Designing a minibinder against the flagellar chaperone FliS

The target was FliS, a bacterial chaperone that holds flagellin before its export. The site was mostly helical, with stretches of nonpolar side chains bordered by charged and polar ones.

Target sequence: MKYPKGIKAYKNTAVGTADQKDLILICYDEALKSLQVGKECYLRKEFEEKARQFIRAQDFISELLCSLNMQAGGEIARNLSAIYKFCLQHIVQGDVSGNMRAIDDIIKMLLELRSAWAQLDMRSQVESRPEEVTGEAREFSVGA

Starting minibinder, 72 residues: MKKLSGKERLKRFLRRRLDGDSDSRSRSYYYTQYYIADADDDQSVDDFKEYVSAMFEAFKNKKVKKLLLDVL

Here is the predicted structure of the unmutated complex.
Amino acid sequence: MKYPKGIKAYKNTAVGTADQKDLILICYDEALKSLQVGKECYLRKEFEEKARQFIRAQDFISELLCSLNMQAGGEIARNLSAIYKFCLQHIVQGDVSGNMRAIDDIIKMLLELRSAWAQLDMRSQVESRPEEVTGEAREFSVGA
Amino acid sequence: MKKLSGKERLKRFLRRRLDGDSDSRSRSYYYTQYYIADADDDQSVDDFKEYVSAMFEAFKNKKVKKLLLDVL
């Protein structure tokens, strides 16, 4: 076995029990890790591993982009889509040109977005009881 | 095949990716490469900052909490 199974099994178990916010945070963390490792590889002149790591970062960001519900998400989903597209484009440009400042700018912005996601208080959303969009219990009273 | 919610889609993707072995690339990666190639990719860093600022306003507005449940 090439990999310690305990570490992989632990991460897979965390994914299985993660709520929606935690899944988003895991994707951000993996993308950020790959960007940071790719930058370190560039600095150490390990260019093949650098490219592999930047592609891995793109893979996680692409999944975030493709997981957006553009129909239900409206303007917010469009803004996230634009942010993720920009990240993808500039990771490629930074990788190809060796511009690690562009990579750093993406890392900083993804960290800020991650912090915003992490600060969202999802605990008031107990398990599967979503807030109602109109937010009125009186609608149910009227219908009853 | 039933349509997966964004949450279930992320779960499946993460389980495969956190295996951590090969250079496998997801279907999403290949699909977004077409997005990027088709879209105008000359957007400035200033445009990007404006999009990020709009997202921070949405986060403060708590509307994102509802949209997160539906966006993914």

Every structure and outcome here was computed, and none was confirmed by experiment. Each step made one change to the baseline, the best design up to that point. The first baseline was the starting design, which could not be placed reliably on the target.

1. F59->E put an acid in place of an aromatic ring in the binder's third helix, where contacts were still undefined. Upon this change, the complex was predicted to form less readily. The variant had no reliable placement either, so no contact explained the loss, though the position may have preferred a nonpolar side chain.

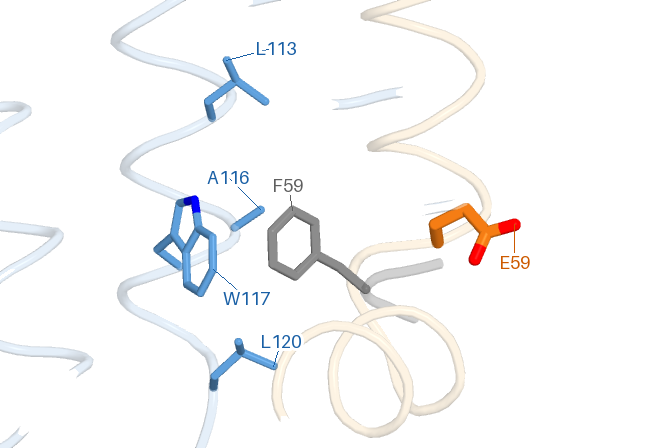
Binder change F59->E, with the old side chain in gray, the new one in orange, and target L113, A116, W117 and L120 in blue. Throughout, dashed lines are the polar contacts of just the one model drawn; the discussion ignores those that don't recur across predictions.

2. F59->M replaced the same ring, its partners unknown, with a flexible nonpolar chain. This variant was predicted to bind about as tightly as the baseline, and F59 stayed. The methionine lay against target A116 and W117, suggesting a hydrophobic patch that tolerated it better than a charge.

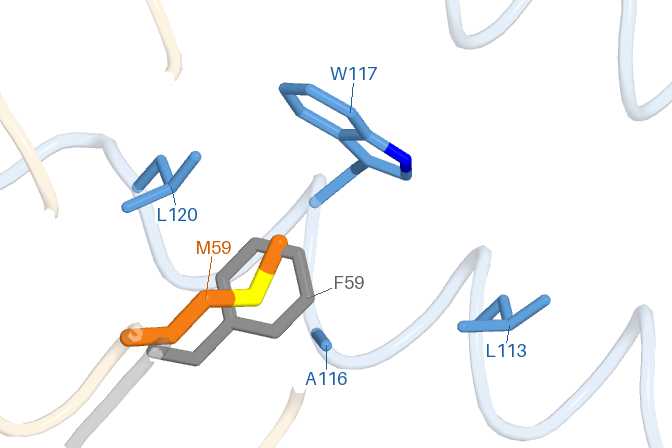
F59->M beside target L113, A116, W117 and L120.

3. I36->L moved a side-chain branch in the binder's second helix, at a residue with no established contacts. Predicted binding stayed level, and the change was not kept. Placement remained uncertain, although the similar size and chemistry of the two isomers fitted a neutral result.

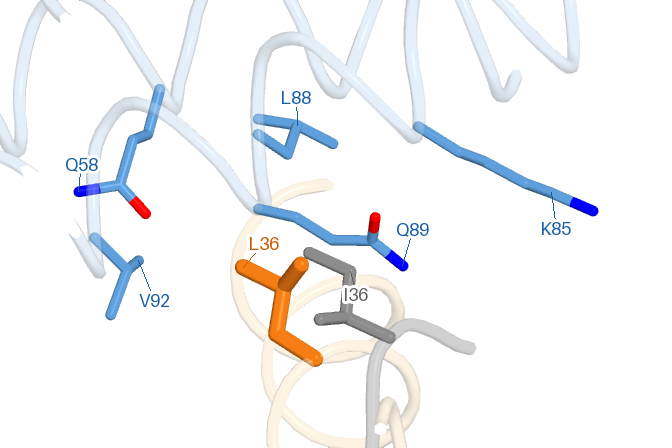
I36->L with target Q58, K85, L88, Q89 and V92.

4. L10->N exchanged a leucine in the binder's first helix, also without known partners, for a polar amide. Its effect was to reduce predicted binding. No dependable arrangement emerged, so the loss of nonpolar surface or asparagine's poor fit in helices could only be guessed at as causes.

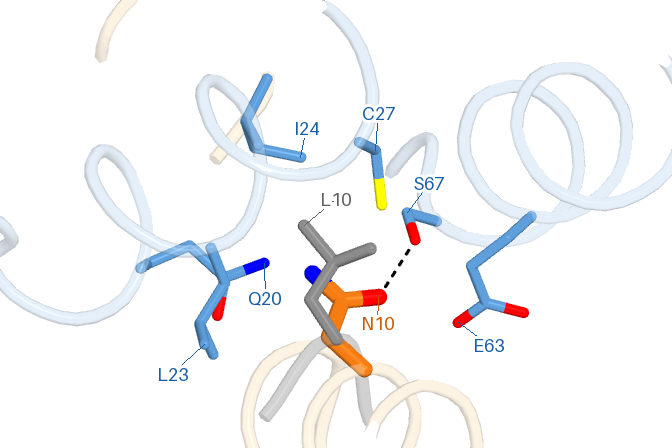
L10->N among target Q20, L23, I24, C27, E63 and S67.

5. S44->N lengthened a polar residue in a binder loop, where the serine's contacts were unresolved. The variant's computed affinity probably stayed level with the baseline, and S44 remained. The asparagine only grazed target F86, perhaps too lightly to matter.

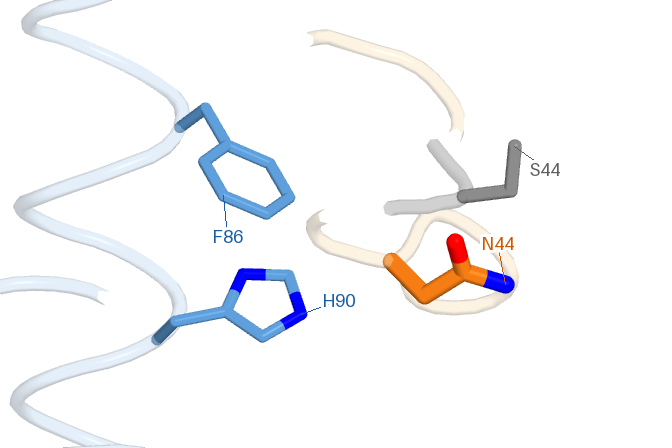
S44->N shown with target F86 and H90.

6. Q43->V put a compact nonpolar residue in the same binder loop, replacing a glutamine with no defined partner. With this change, the complex was predicted to form more readily. The valine rested against target F86, and the binder now had a definite placement. Covering that aromatic ring with hydrocarbon was a plausible source of the gain. This variant became the baseline.

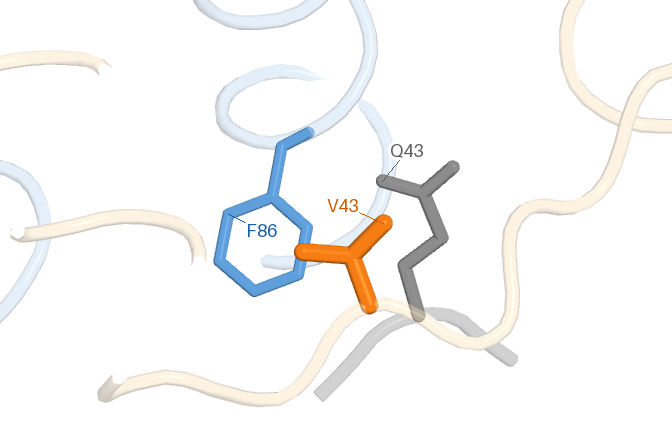
Q43->V next to target F86.

7. M55->Y changed a residue of the binder's third helix that touched target I76, N79 and L80. The variant was predicted to bind less tightly than the baseline. It could no longer be positioned with confidence, and the likely inference was that a bulky, rigid ring did not fit where the flexible methionine had.

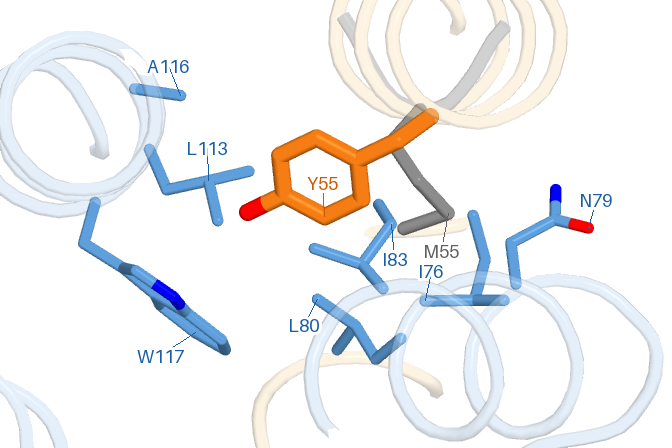
M55->Y with target residues including I76, N79, L80 and I83.

8. F59->L altered the binder phenylalanine that now lay against target A116 and W117. Modelled binding dropped. Leucine kept A116 but lost W117, and elsewhere binder L10, M55 and V71 parted from target E63, N79 and I76, respectively. Since methionine had reached W117 and been tolerated in the starting design, the position seemed to need reach as well as nonpolar character.

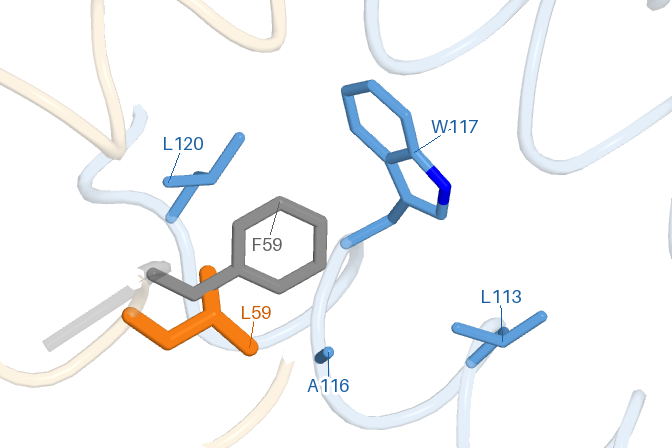
F59->L beside target L113, A116, W117 and L120.

9. S26->Y replaced a binder loop serine that hydrogen-bonded to target D59 through both its backbone and its side chain. The change weakened predicted binding. The variant's placement was unreliable; presumably tyrosine held its hydroxyl too far from the backbone to reproduce serine's close grip on the carboxylate.

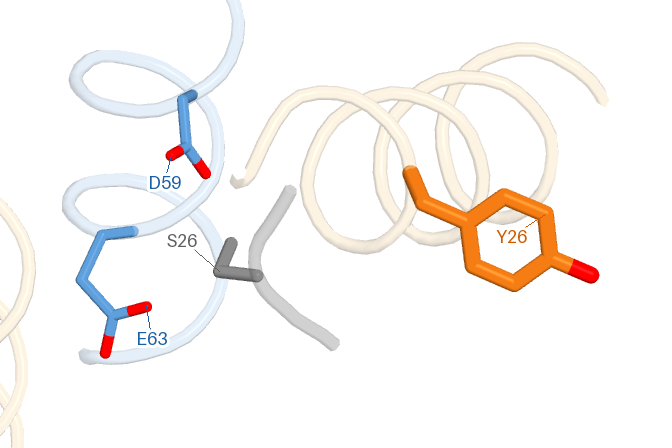
S26->Y laid onto the earlier design's pose, with target D59 and E63.

10. L14->K introduced a charge into the binder's first helix, where leucine nestled among target V15, L23, I26, C27 and F60. The variant's expected affinity sank far below that of the baseline. No trustworthy arrangement remained. Burying a charged amine among these nonpolar residues would strip it of water without offering a compensating partner, which likely accounted for the large loss.

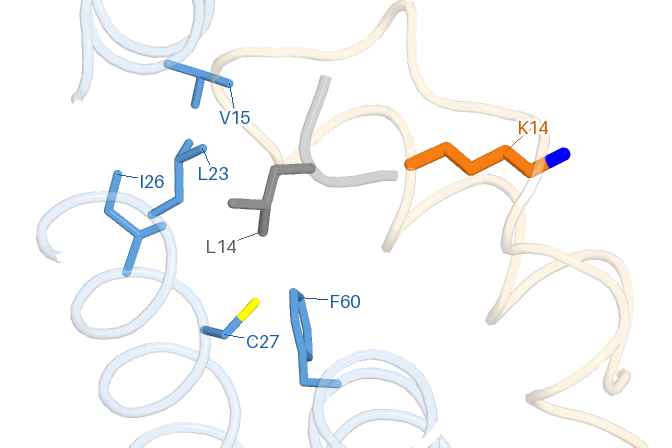
L14->K laid onto the earlier design's pose, with target V15, L23, I26, C27 and F60.

11. F48->S removed a ring in the binder's third helix that contacted target I83, F86, C87 and M109. After this change, the modelled complex formed less readily. The binder's position became uncertain, and a small polar serine probably could not cover the broad hydrophobic patch that phenylalanine had spanned.

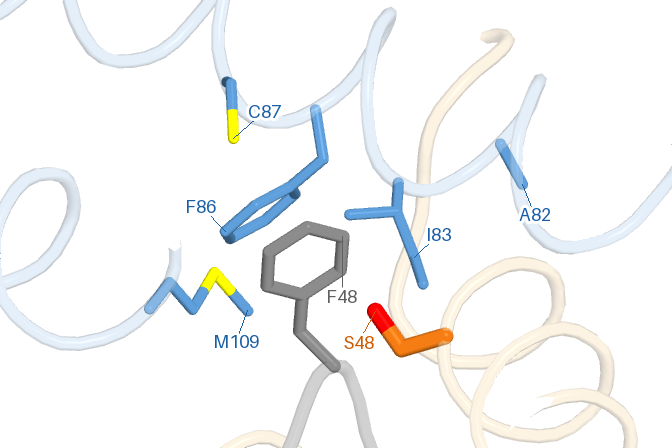
F48->S with target A82, I83, F86, C87 and M109.

12. F48->Q substituted a longer polar chain for the same ring, which faced target I83, F86, C87 and M109. The variant was computed to bind less tightly than the baseline. Glutamine retained only the contact with F86. Together with the serine result, this suggested that length could not stand in for a large nonpolar surface.

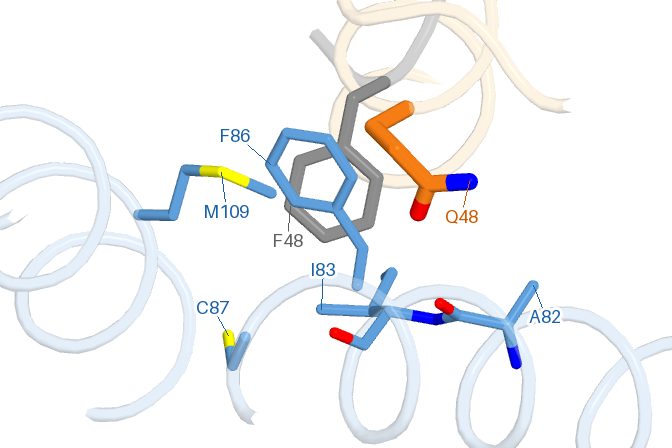
F48->Q with target A82, I83, F86, C87 and M109.

13. Y35->L swapped an aromatic residue for an aliphatic one in the binder's second helix, where tyrosine leaned on target K85. Predicted binding rose sharply. Leucine also touched K85, while at the binder's tail L72 gained a contact with target L68. The local contacts did not explain so large a gain, though a smaller side chain well suited to helices may have let the binder settle better. The new baseline carried Y35->L/Q43->V.

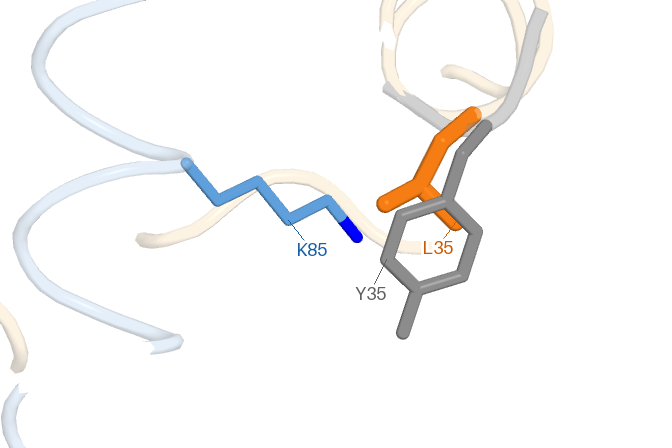
Y35->L next to target K85.

14. L10->M placed a longer, unbranched chain in the binder's first helix, where leucine met target L23, C27 and E63. This cut predicted binding severely. Methionine kept L23 and C27 and reached target I24 and L64, but it left E63, as did binder S28. The added length may have shifted the fit around E63. With asparagine also disfavored here, leucine's shape seemed to matter alongside its hydrophobicity.

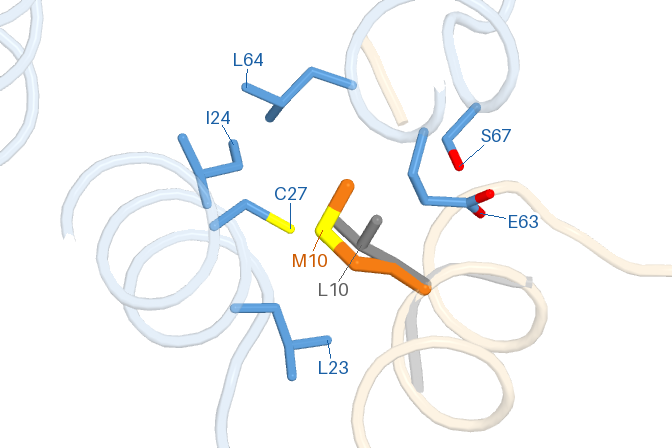
L10->M among target L23, I24, C27, E63, L64 and S67.

15. L35->M changed the binder leucine that sat against target K85. The variant's modelled affinity probably matched the baseline, and L35 was retained. Methionine touched K85 too, suggesting that either of these nonaromatic chains could lie along the hydrocarbon part of the lysine more comfortably than tyrosine.

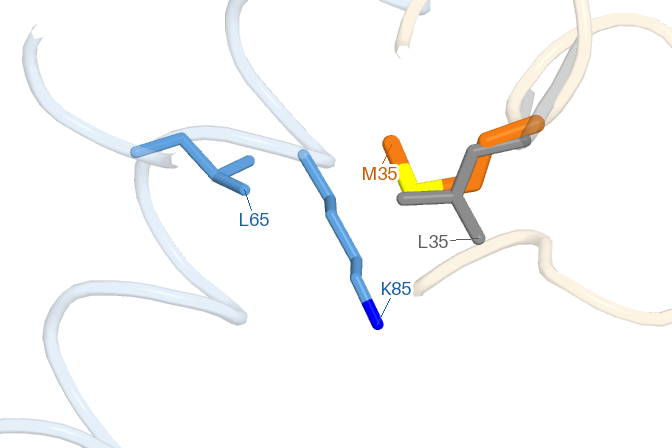
L35->M shown with target L65 and K85.

16. Y51->A trimmed a tyrosine in the binder's third helix that touched target A82 and I83. Upon this change, the complex was expected to form more readily. Alanine kept I83 and exchanged A82 for target N79. A small, helix-favoring residue may have allowed the two helices to sit together more snugly. The baseline now carried Y35->L/Q43->V/Y51->A.

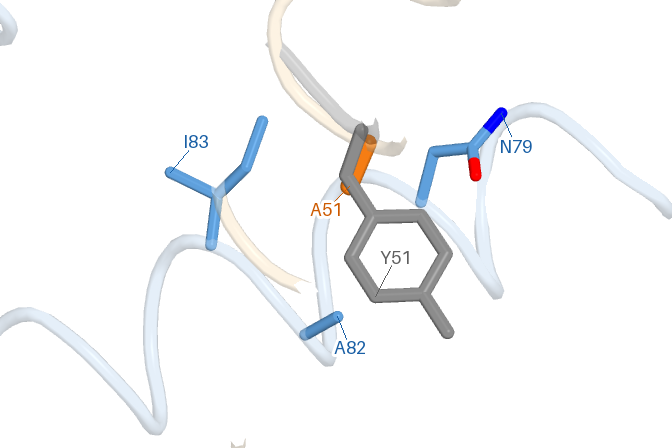
Y51->A beside target N79, A82 and I83.

17. K65->R exchanged one basic residue for another in the binder's fourth helix, where lysine lay against target L120. The variant was predicted to bind about as tightly as the baseline, so K65 stayed. Arginine preserved that contact and added a hydrogen bond to the backbone of target D121. Such a bond may have gained little if it merely replaced one to water.

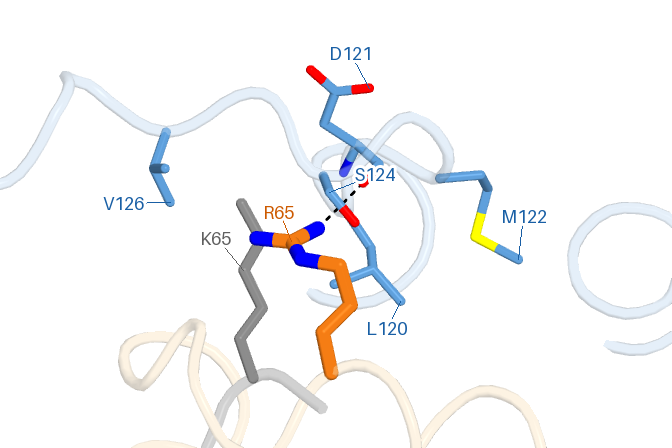
K65->R with target L120, D121, M122, S124 and V126.

18. V71->A shortened a residue in the binder's tail that touched target I76, A77 and L80 and shared a backbone hydrogen bond with target N69. Computed binding fell. Alanine kept the hydrogen bond, I76 and A77, but lost L80. Elsewhere, binder D70 met target A72, and the backbone of binder L72 hydrogen-bonded to target Q20. These additions apparently did not make up for the poorer nonpolar filling.

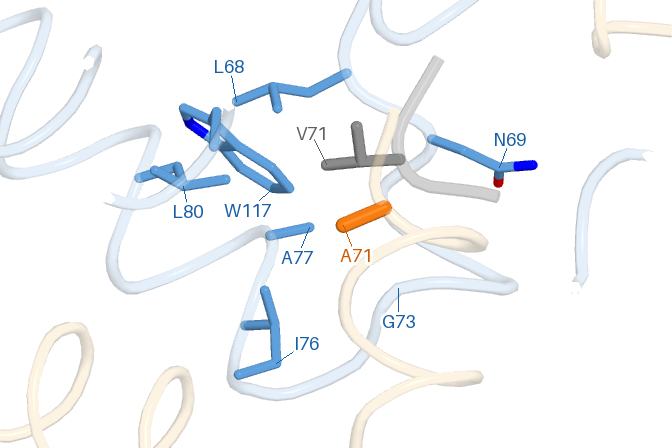
V71->A with target residues including N69, I76, A77 and L80.

The best design overall was the baseline from step 16, carrying Y35->L/Q43->V/Y51->A. It was predicted to bind far better than the starting design, and its interface was modelled with confidence.

Final sequence: MKKLSGKERLKRFLRRRLDGDSDSRSRSYYYTQYLIADADDDVSVDDFKEAVSAMFEAFKNKKVKKLLLDVL

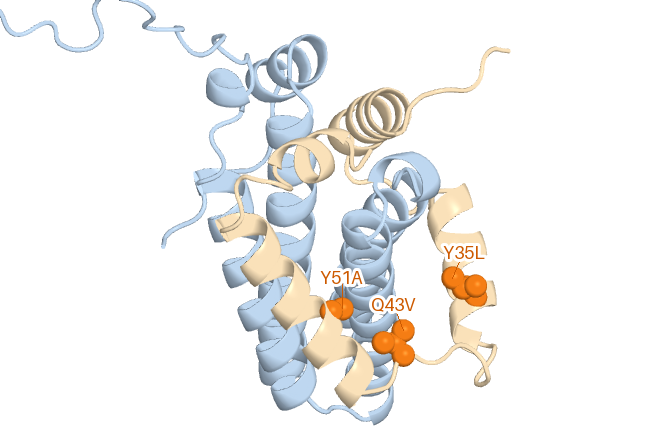
The whole final complex, with the target in pale blue, the binder in pale orange, and the side chains of Y35->L/Q43->V/Y51->A as orange spheres.

Against FliS, the predictions favored well-fitted nonpolar side chains on several neighboring patches. In the binder's first helix, they favored leucine at positions 10 and 14, facing the surface around target L23 and C27. In the third helix, they favored the large ring of F48 against target I83, F86 and M109, the flexible M55 against target I76 and L80, and phenylalanine or methionine at position 59 to reach target W117. Binder V71 was preferred to a residue too short to meet target L80. Among polar contacts, the small hydrogen-bonding S26 suited target D59; salt bridges from binder R9, R17 and D23 to target E63, D59 and R52, respectively, appeared in the final model but went untested.

Along the target helix from N79 to F86, the predictions favored small to medium nonpolar residues on the binder: leucine or methionine at 35, valine at 43 and alanine at 51. They disfavored tyrosine at binder positions 26, 35, 51 and 55, lysine at 14, glutamate at 59, and polar replacements at 10 and 48. Even the conservative swaps L10->M and F59->L lowered predicted binding, so the predictions favored matching each patch in shape as well as in chemistry.